# Designing a minibinder for a putative bacterial endonuclease domain

The starting design is a 63-residue minibinder whose two helices meet a bacterial putative restriction endonuclease domain-containing protein. All structures and binding effects here come from computation rather than measurement.

Target: MKSESTKKDKYTYKDYLSWTDDGRWQLIEGIAYDMSPSPSVQHQRVLRKLLVRFDLFLEGKQCEVFSAPFDVRLPEGDEKDEDVKTVVQPDILVVCDESKLDKRGCKGPPDLIVEIVSSSSASMDYIKKLNLYERHGVKEYWIVNPENKTAMIYRLNERKEYEAPEIHSDGDVIESKVLEGFFVNLREIFEE

Starting design: MKKEMFKIVRTLYGLVSSEELNLKRKAKENPDDEELREKYEEAAEIASAAIAIYEEMLPELKK

The predicted pose of the binder on its target:
């Protein structure tokens, strides 16, 4: 059983580091969000198939892929690490600037994030994280829905704003612009 | 205000278009299910309206 947010109203990364005992949490602008339901088999299959494809494509290249659990800190300015109020754990992330990586994860926006939707995460992924990742400069944000067999792709434009998403079904091939030459056949991803 | 409305319309378009594609697939998988076909047609109509509103807002965002 996961504990609700029972501490303060606003938390920092310092607080977050003390919470390792009872579950998984994210911080968004100082508010703790419970990540408690374990991913389904369907969620894990999609994650695995995507992760393997990213990993094989990136072999020998400058970008590197990671999967949850993996902390991404998103500072709002020049605050000290311990004062950061946003810490997320994307399902999959790609980092092309190795200076963002340290022993605790990633500090600053990854170049590409994939979130794989579950019933417990839908509003978080489609609304809250969309706005968060846009504001922090994540260049490409994939929202993959195994239940609907769809994928949504948001990309930053020159003004650092997401344009209208590309929407794809399981008959489509999607291509990353951040990872030039990387593409995924969604039918293969959603295969059971 | 306009920026916030733009984000709302962009989000609506994404969600409705995803549901439209989901319903299109289900209707193809169940061609005799009239209720699914009707739901698909409704979603398509809303998605069309959402993208039209979004496109109307684009000139304001380029300023």
């Amino acid at each position: 059983m996961k504990s609700e947010s029972t501490k303060k109203d606003k938390y920092t990364y310092k607080d977050y580091l003390s919470w390792t005992d009872d579950g998984r949490w994210q911080l968004i602008e100082g508010i703790a969000y419970d990540m408690s339901p374990s991913p389904s088999v369907q969620h894990q299959r999609v994650l695995r198939k995507l992760l393997v494809r990213f990993d094989l494509f990136l072999e020998g290249k400058q970008c590197e892929v990671f999967s949850a659990p993996f902390d991404v800190r998103l500072p709002e300015g020049d605050e000290k690490d311990e004062d950061v109020k946003t810490v997320v754990q994307p399902d999959i992330l790609v980092v092309c600037d190795e200076s963002k990586l340290d022993k605790r994860g990633c500090k600053g926006p990854p170049d590409l994030i994939v979130e794989i939707v579950s019933s417990s995460s839908a509003s978080m992924d489609y609304i809250k994280k969309l706005n968060l990742y846009e504001r922090h400069g994540v260049k490409e944000y994939w929202i993959v829905n195994p239940e609907n067999k769809t994928a949504m792709i948001y990309r930053l434009n020159e003004r650092k704003e997401y344009e209208a998403p590309e929407i794809h079904s399981d008959g489509d091939v999607i291509e990353s612009k951040v990872l030039e030459g990387f593409f995924v056949n969604l039918r293969e991803i959603f295969e059971e | 205000m306009k920026k916030e409305m733009f984000k709302i319309v962009r989000t609506l378009y994404g969600l409705v278009s995803s549901e439209e594609l989901n319903l299109k697939r289900k209707a193809k998988e169940n061609p005799d299910d009239e209720e699914l076909r009707e739901k698909y047609e409704e979603a398509a109509e809303i998605a069309s309206a959402a993208i039209a509103i979004y496109e109307e807002m684009l000139p304001e965002l380029k300023k």

Binder helix 1 makes most of the contacts. Its Lys7 and Arg10 form salt bridges with target Glu134, Tyr13 rests on target Ala164 and Pro165, and Leu15 meets target Tyr126. Further along, Ser17 and Leu21 cover target Ile167, while Asn22 and Arg25 reach target Asn148 and Lys149. From helix 2, Tyr54 touches target Ala164, and Leu61 and Lys62 meet target Arg159.

Each variant is made from, and compared with, the working design, meaning the best so far. Mutations are always in the binder.

## Variant 1

Q: Would D32G make a stronger or a weaker candidate for binding the target?

A: Neither; it is predicted to be about equivalent. Binder position 32 lies in a loop and has no lasting target contact as aspartate or glycine. The backbone hydrogen bond from binder Leu61 to target Arg159 disappears at no evident cost. The working design is unchanged.

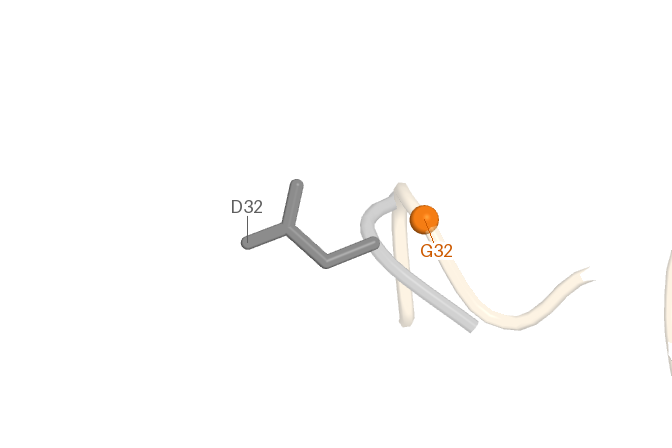
D32G, with no target residue near enough to draw; close-ups show old side chains in gray, new ones in orange and target residues in blue. Each close-up shows one of several predicted models, with close polar atoms joined by dashes; only those that persist from model to model count as bonds in the text.

## Variant 2

Q: Does G14N/K62E strengthen binding to the target?

A: No, predicted binding gets much weaker, and no reliable pose emerges. Binder Gly14 in helix 1 grazes target Met152, Tyr154, Pro165 and Ile167, so asparagine may lack room. Glutamate also reverses the charge of binder Lys62, which lies against target Arg159. The effects cannot be separated, and both mutations are dropped.

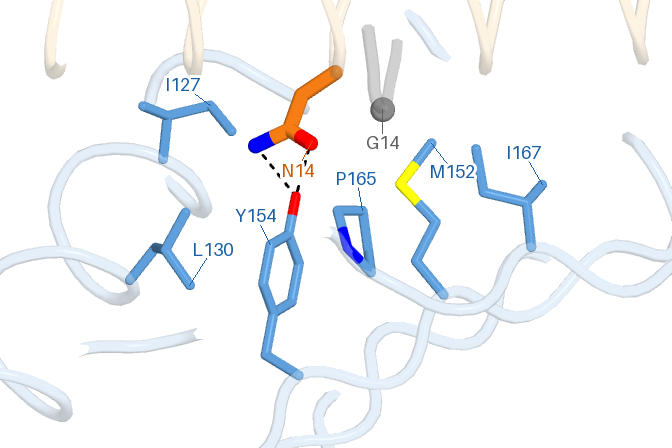
G14N near target Met152, Tyr154, Pro165 and Ile167.

## Variant 3

Q: What verdict would you give L15M/N22H/Y54R?

A: Unfavourable; computed binding goes down. Binder Leu15 packs against target Tyr126, Asn22 hydrogen-bonds to target Asn148, and Tyr54 hydrogen-bonds to the backbone of target Ala164. Changing their shapes, and swapping an aromatic ring for a charge, could disturb any of these contacts, but the variant's placement is too uncertain to tell. None is kept.

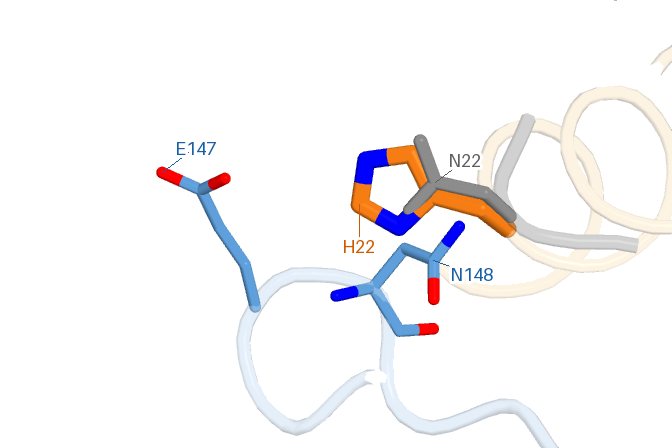
N22H beside target Glu147 and Asn148.

## Variant 4

Q: For Y13I/L21M/R25H, in which direction, if any, does binding move?

A: Downward: modelled binding deteriorates, with no trustworthy pose. In binder helix 1, Tyr13 covers target Ala164 and Pro165, Leu21 covers target Ile167, His168 and Ser169, and Arg25 lies along target Lys149. The replacements may fit these surfaces less well, though none can be blamed individually. The working design stands.

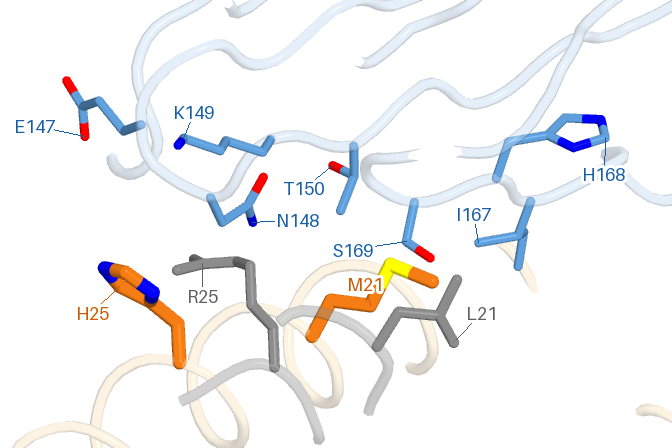
L21M/R25H near target Lys149, Ile167, His168 and Ser169.

## Variant 5

Q: Would Y13F be a stronger or a weaker candidate?

A: Weaker, the prediction suggests. Phenylalanine lacks only the hydroxyl and still packs against target Ala164 and Pro165. Elsewhere, binder Thr11 gains packing with target Ile127, while binder Lys62 loses its packing with target Arg159. These shifts do not clearly explain the decline. Tyrosine stays.

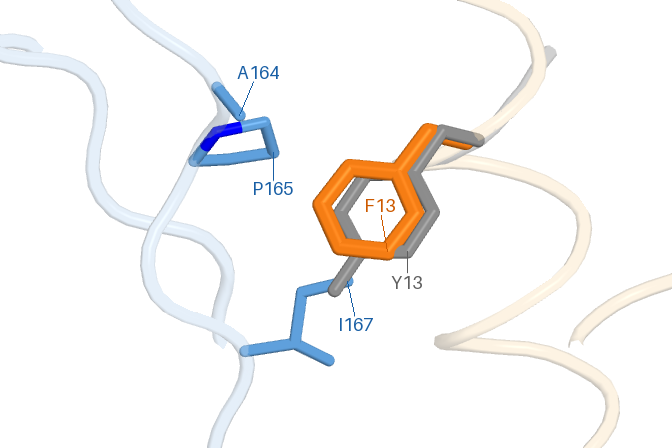
Y13F beside target Ala164, Pro165 and Ile167.

## Variant 6

Q: Does K7M/E19L improve binding?

A: No, binding is expected to weaken sharply, and the binder cannot be placed with confidence. Methionine cannot reproduce the salt bridge from binder Lys7 to target Glu134, and leucine makes binder position 19, which only brushes target Asn148, hydrophobic. Losing the charge pair is a plausible but untested cause. Both mutations are discarded.

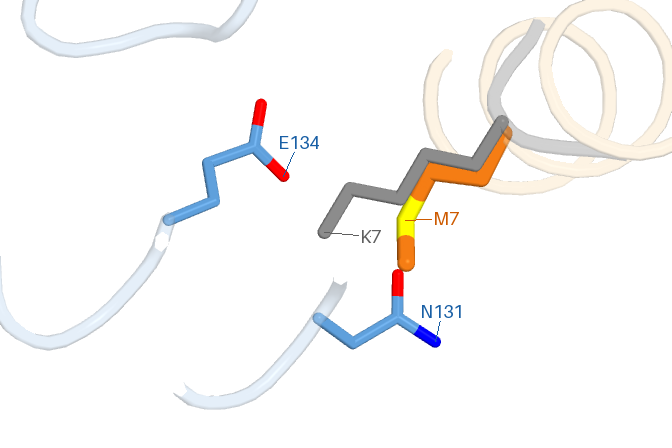
K7M near target Asn131 and Glu134.

## Variant 7

Q: How would you judge R25M?

A: Strongly unfavourable; predicted binding falls steeply, leaving no dependable pose. Binder Arg25 packs against the similarly charged target Lys149, so removing its charge might look helpful. However, target Glu147 and Asp170 are also nearby, and a long, positive side chain may suit the patch as a whole. Arginine is retained.

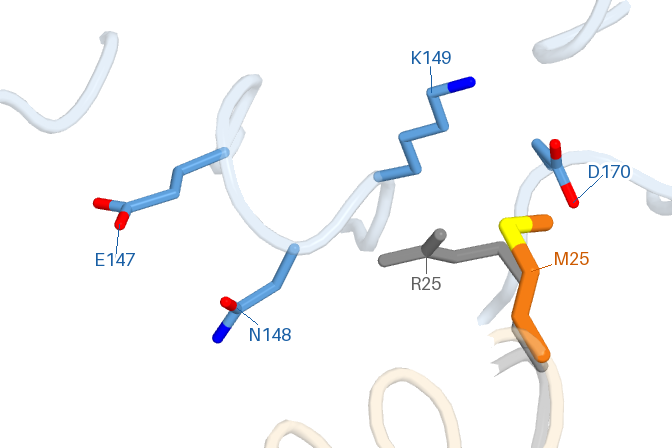
R25M, overlaid on the earlier design's pose, near target Glu147, Asn148, Lys149 and Asp170.

## Variant 8

Q: Which way, if at all, does T11A shift binding?

A: Upward: computed binding improves. Binder Thr11 in helix 1 only skims target Tyr126, Ile127 and Leu130. Alanine packs against Tyr126, and its backbone hydrogen-bonds to that residue, although binder Leu61 loses its bond to target Arg159. The smaller, helix-friendly side chain probably lets the helix settle more snugly. T11A enters the working design.

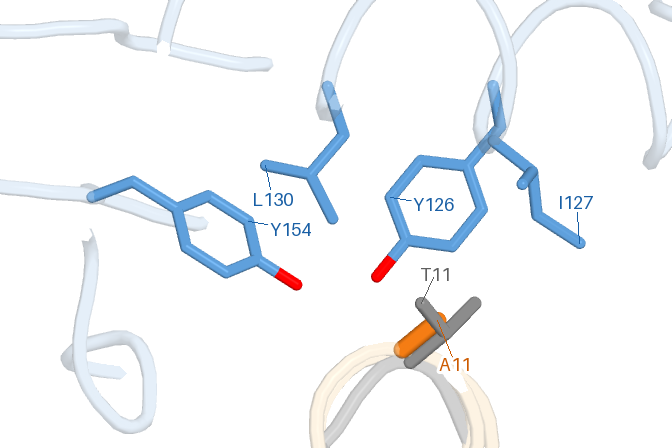
T11A beside target Tyr126, Ile127, Leu130 and Tyr154.

## Variant 9

Q: Would N22Q/Y54I be a stronger or a weaker candidate?

A: Much weaker, by prediction, with no convincing pose. Glutamine lengthens binder Asn22, possibly misplacing the amide that bonds to target Asn148. Isoleucine at binder position 54 has neither tyrosine's ring nor a hydroxyl to offer the backbone of target Ala164. Either change could matter, and neither is kept.

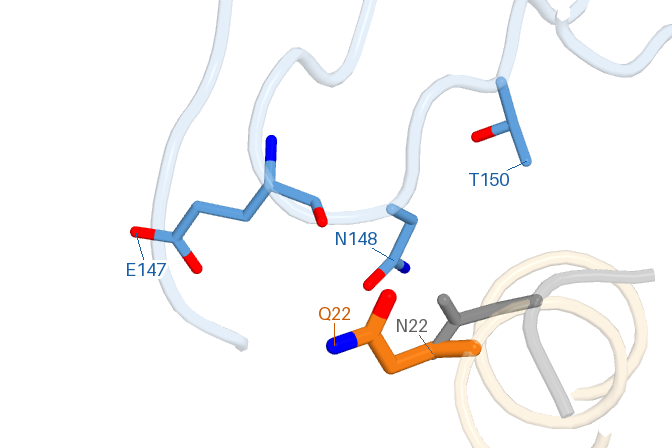
N22Q near target Glu147, Asn148 and Thr150.

## Variant 10

Q: Does A11Y/Y54G strengthen binding?

A: No, modelled binding gets far weaker, and the arrangement becomes uncertain. A bulky ring at binder position 11 may crowd target Tyr126, where alanine fits closely. Glycine at 54 removes the side chain that meets target Ala164 and may loosen helix 2. The working design keeps Ala11 and Tyr54.

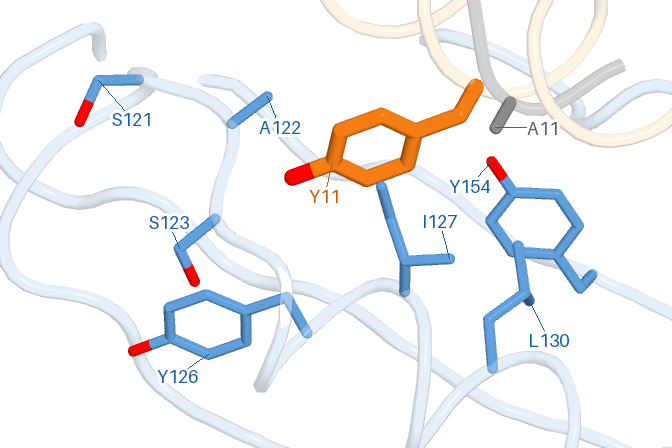
A11Y near target Ser123, Tyr126, Ile127 and Leu130.

## Variant 11

Q: What is your verdict on I8L/K62Y?

A: Favourable; predicted binding goes up. Leu8 in binder helix 1 lightly touches target Ile127, where isoleucine had no steady contact. At the end of helix 2, Lys62 by now sits near target Arg159, charge against like charge. Tyrosine instead packs against Arg159 and hydrogen-bonds to target Glu161.

Binder Leu21 also gains packing with target Ser169, while binder Arg10 loses it with target Glu163. Exchanging repulsion for contact plausibly helps, but the credit belongs to the pair, and both carry forward.

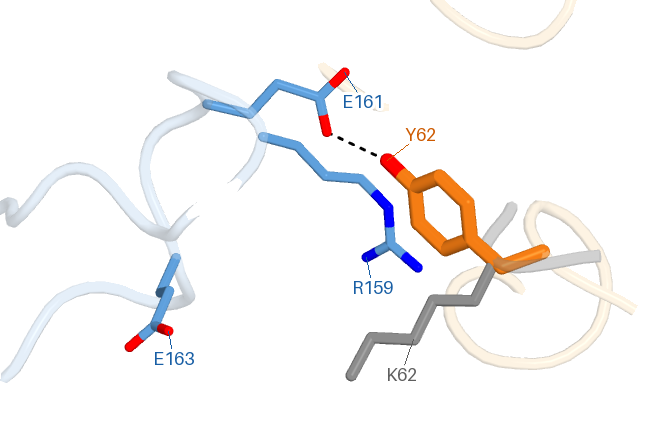
K62Y beside target Arg159, Glu161 and Glu163.

## Variant 12

Q: For S18A, what is the direction of any change in binding?

A: There is no clear change in the prediction. Binder Ser18 in helix 1 grazes target Thr150, Met152 and Ile167. Alanine packs against Met152, but binder Asn22 loses its hydrogen bond to target Asn148, so gain and loss may cancel. The working design stays as it is.

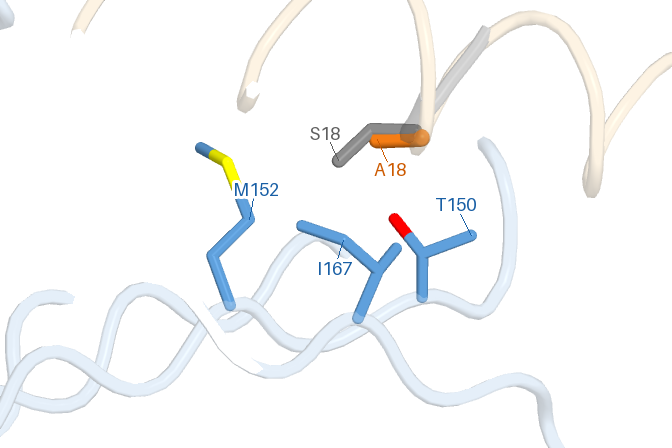
S18A near target Thr150, Met152 and Ile167.

## Variant 13

Q: Would K7H/E19D/R25E be a stronger or a weaker candidate?

A: Far weaker, the modelling suggests, and no pose is reliable. In the working design, binder Lys7 only brushes target Asn131 and Glu134, and Glu19 brushes target Asn148; both are shortened here. Binder Arg25, now hydrogen-bonded to the Asn148 backbone, has its charge reversed. Glutamate might attract target Lys149 but repel target Glu147 and Asp170. That reading fits R25M, though the causes here are entangled. All are dropped.

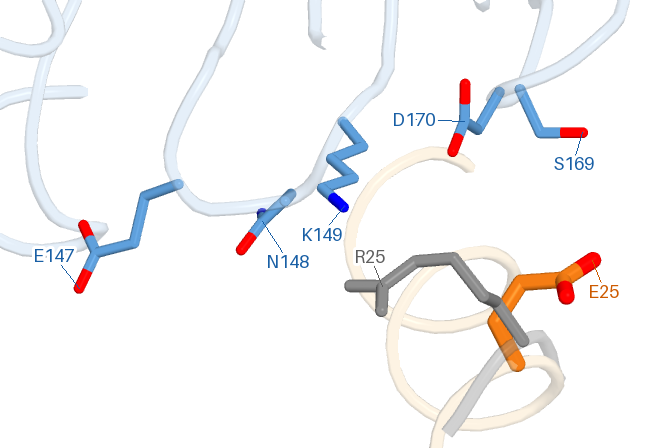
R25E near target Glu147, Asn148, Lys149 and Asp170.

## Variant 14

Q: Does S18A/E20A/A50V strengthen binding?

A: Yes, it is predicted to. Binder Ala18 lightly touches target Thr150 and Ile167, while position 20 in helix 1 and position 50 in helix 2 have no persistent target contact before or after. Binder Leu21 even loses packing with target Ser169, so contacts do not explain the gain. S18A alone was neutral, which points to the other mutations or the combination, perhaps through the binder's own fold. All three join the working design.

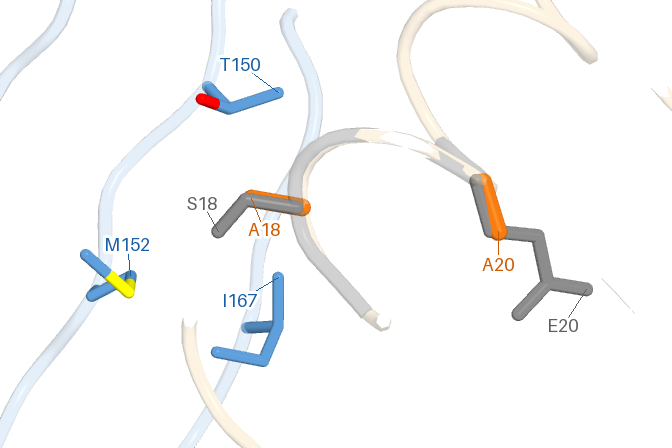
S18A/E20A, with target Thr150, Met152 and Ile167.

## Variant 15

Q: What verdict does L8M/G14A earn?

A: Very unfavourable; computed binding drops steeply, without a credible pose. Binder Leu8 now packs against target Ile127, and flexible methionine may fit less well. Binder Gly14 lies close to target Tyr126, Met152, Tyr154, Pro165 and Ile167, where even a methyl group might be too much. This echoes the G14N variant, though neither tests position 14 alone. Both mutations are rejected.

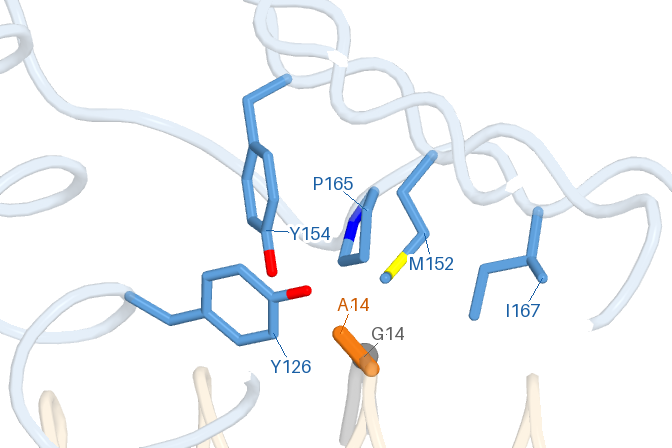
G14A facing target Tyr126, Met152, Tyr154, Pro165 and Ile167.

## Variant 16

Q: Which way, if at all, does binding move with M5I/A18S?

A: Neither way; expected binding is about level. Binder position 5 in helix 1 has no steady target contact with either residue. Serine at 18 adds a faint touch of target Met152 to those with Thr150 and Ile167, again suggesting that either small residue serves. The working design keeps Met5 and Ala18.

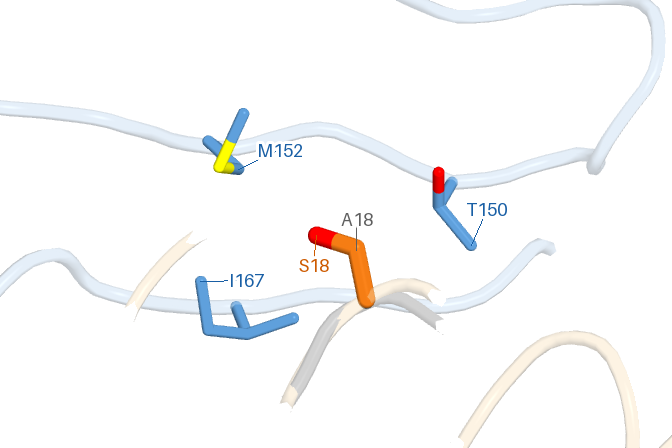
A18S near target Thr150, Met152 and Ile167.

## Variant 17

Q: Would I53T/P59A be a stronger or a weaker candidate?

A: Stronger, according to the prediction. Both positions lie in binder helix 2 and make no lasting target contact before or after, yet binder Lys7 regains its salt bridge with target Glu134. The effect appears indirect. Replacing proline, which lacks a backbone hydrogen-bond donor, may steady the helix, but neither mutation is tested alone. Both are adopted.

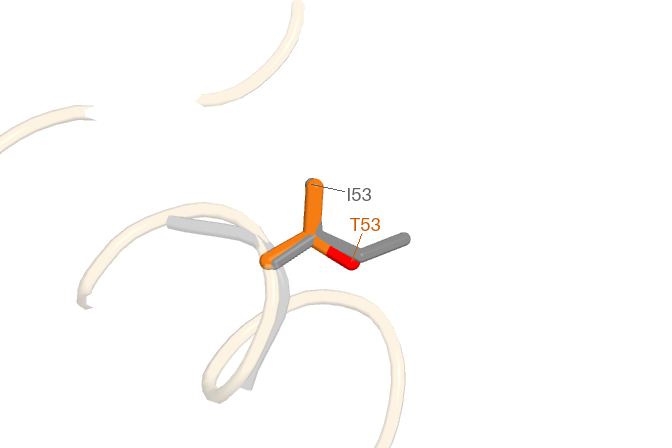
I53T, with no target residue close enough to show.

## Variant 18

Q: Does R10F/G14L strengthen binding?

A: No, predicted binding is much weaker, and the binder's position becomes doubtful. Binder Arg10 forms a salt bridge with target Glu134, packs against target Tyr154 and Tyr162, and hydrogen-bonds to the Tyr162 backbone. Phenylalanine cannot supply those polar interactions, and leucine adds bulk where binder Gly14 closely approaches the target. Either could be costly, and neither is kept.

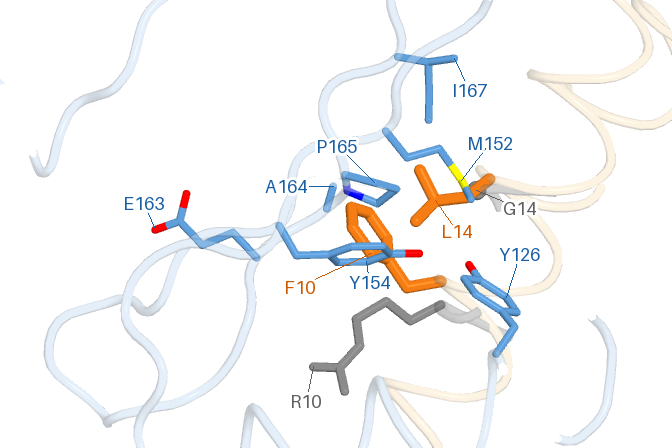
R10F/G14L, overlaid on the earlier design's pose, near target Tyr126, Met152, Tyr154, Pro165 and Ile167.

## The resulting design

The best design is variant 17, carrying I8L/T11A/S18A/E20A/A50V/I53T/P59A/K62Y. It is predicted to bind far better than the start, with a confidently modelled interface that also includes a salt bridge from binder Lys3 to target Glu161.

Final design: MKKEMFKLVRALYGLVSAEALNLKRKAKENPDDEELREKYEEAAEIASAVIATYEEMLAELYK

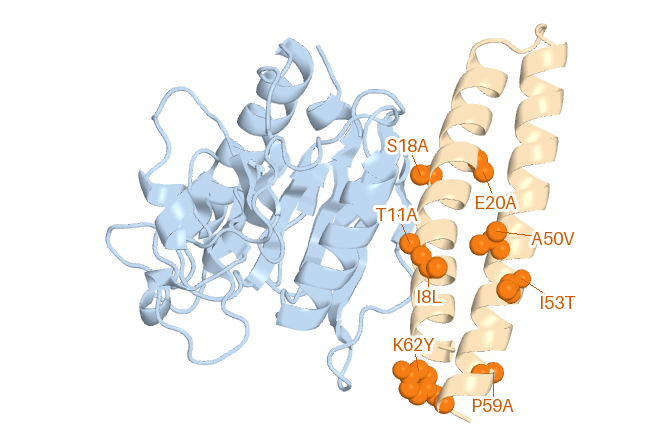
The final complex, with the target in pale blue, the binder in pale orange and side chains that differ from the start as orange spheres.

## What this target wants

The predictions favour a first helix with positive side chains at binder positions 7 and 10 for target Glu134, and at 3 for target Glu161. They favour small residues where that helix comes close: alanine at 11 against target Tyr126, glycine at 14, and alanine or serine at 18. Around these, binder Leu8, Leu15 and Leu21 provide hydrophobic packing on target Ile127, Tyr126 and Ile167 respectively, with binder Ser17 and Asn22 resting on target Ile167 and Asn148.

Tyrosine is favoured at binder position 13 over target Ala164 and Pro165, at 54 for the Ala164 backbone, and at 62 for target Arg159 and Glu161. Arginine is preferred at 25 despite neighbouring target Lys149. Positions outside the interface also appear able to improve predicted binding.

The predictions most directly discourage replacing binder Arg25 with methionine or Tyr13 with phenylalanine. They also argue against bulk at 11 or 14, losing the charge at 7 or 10, and replacing Asn22 or Tyr54, although that evidence comes only from combined mutations.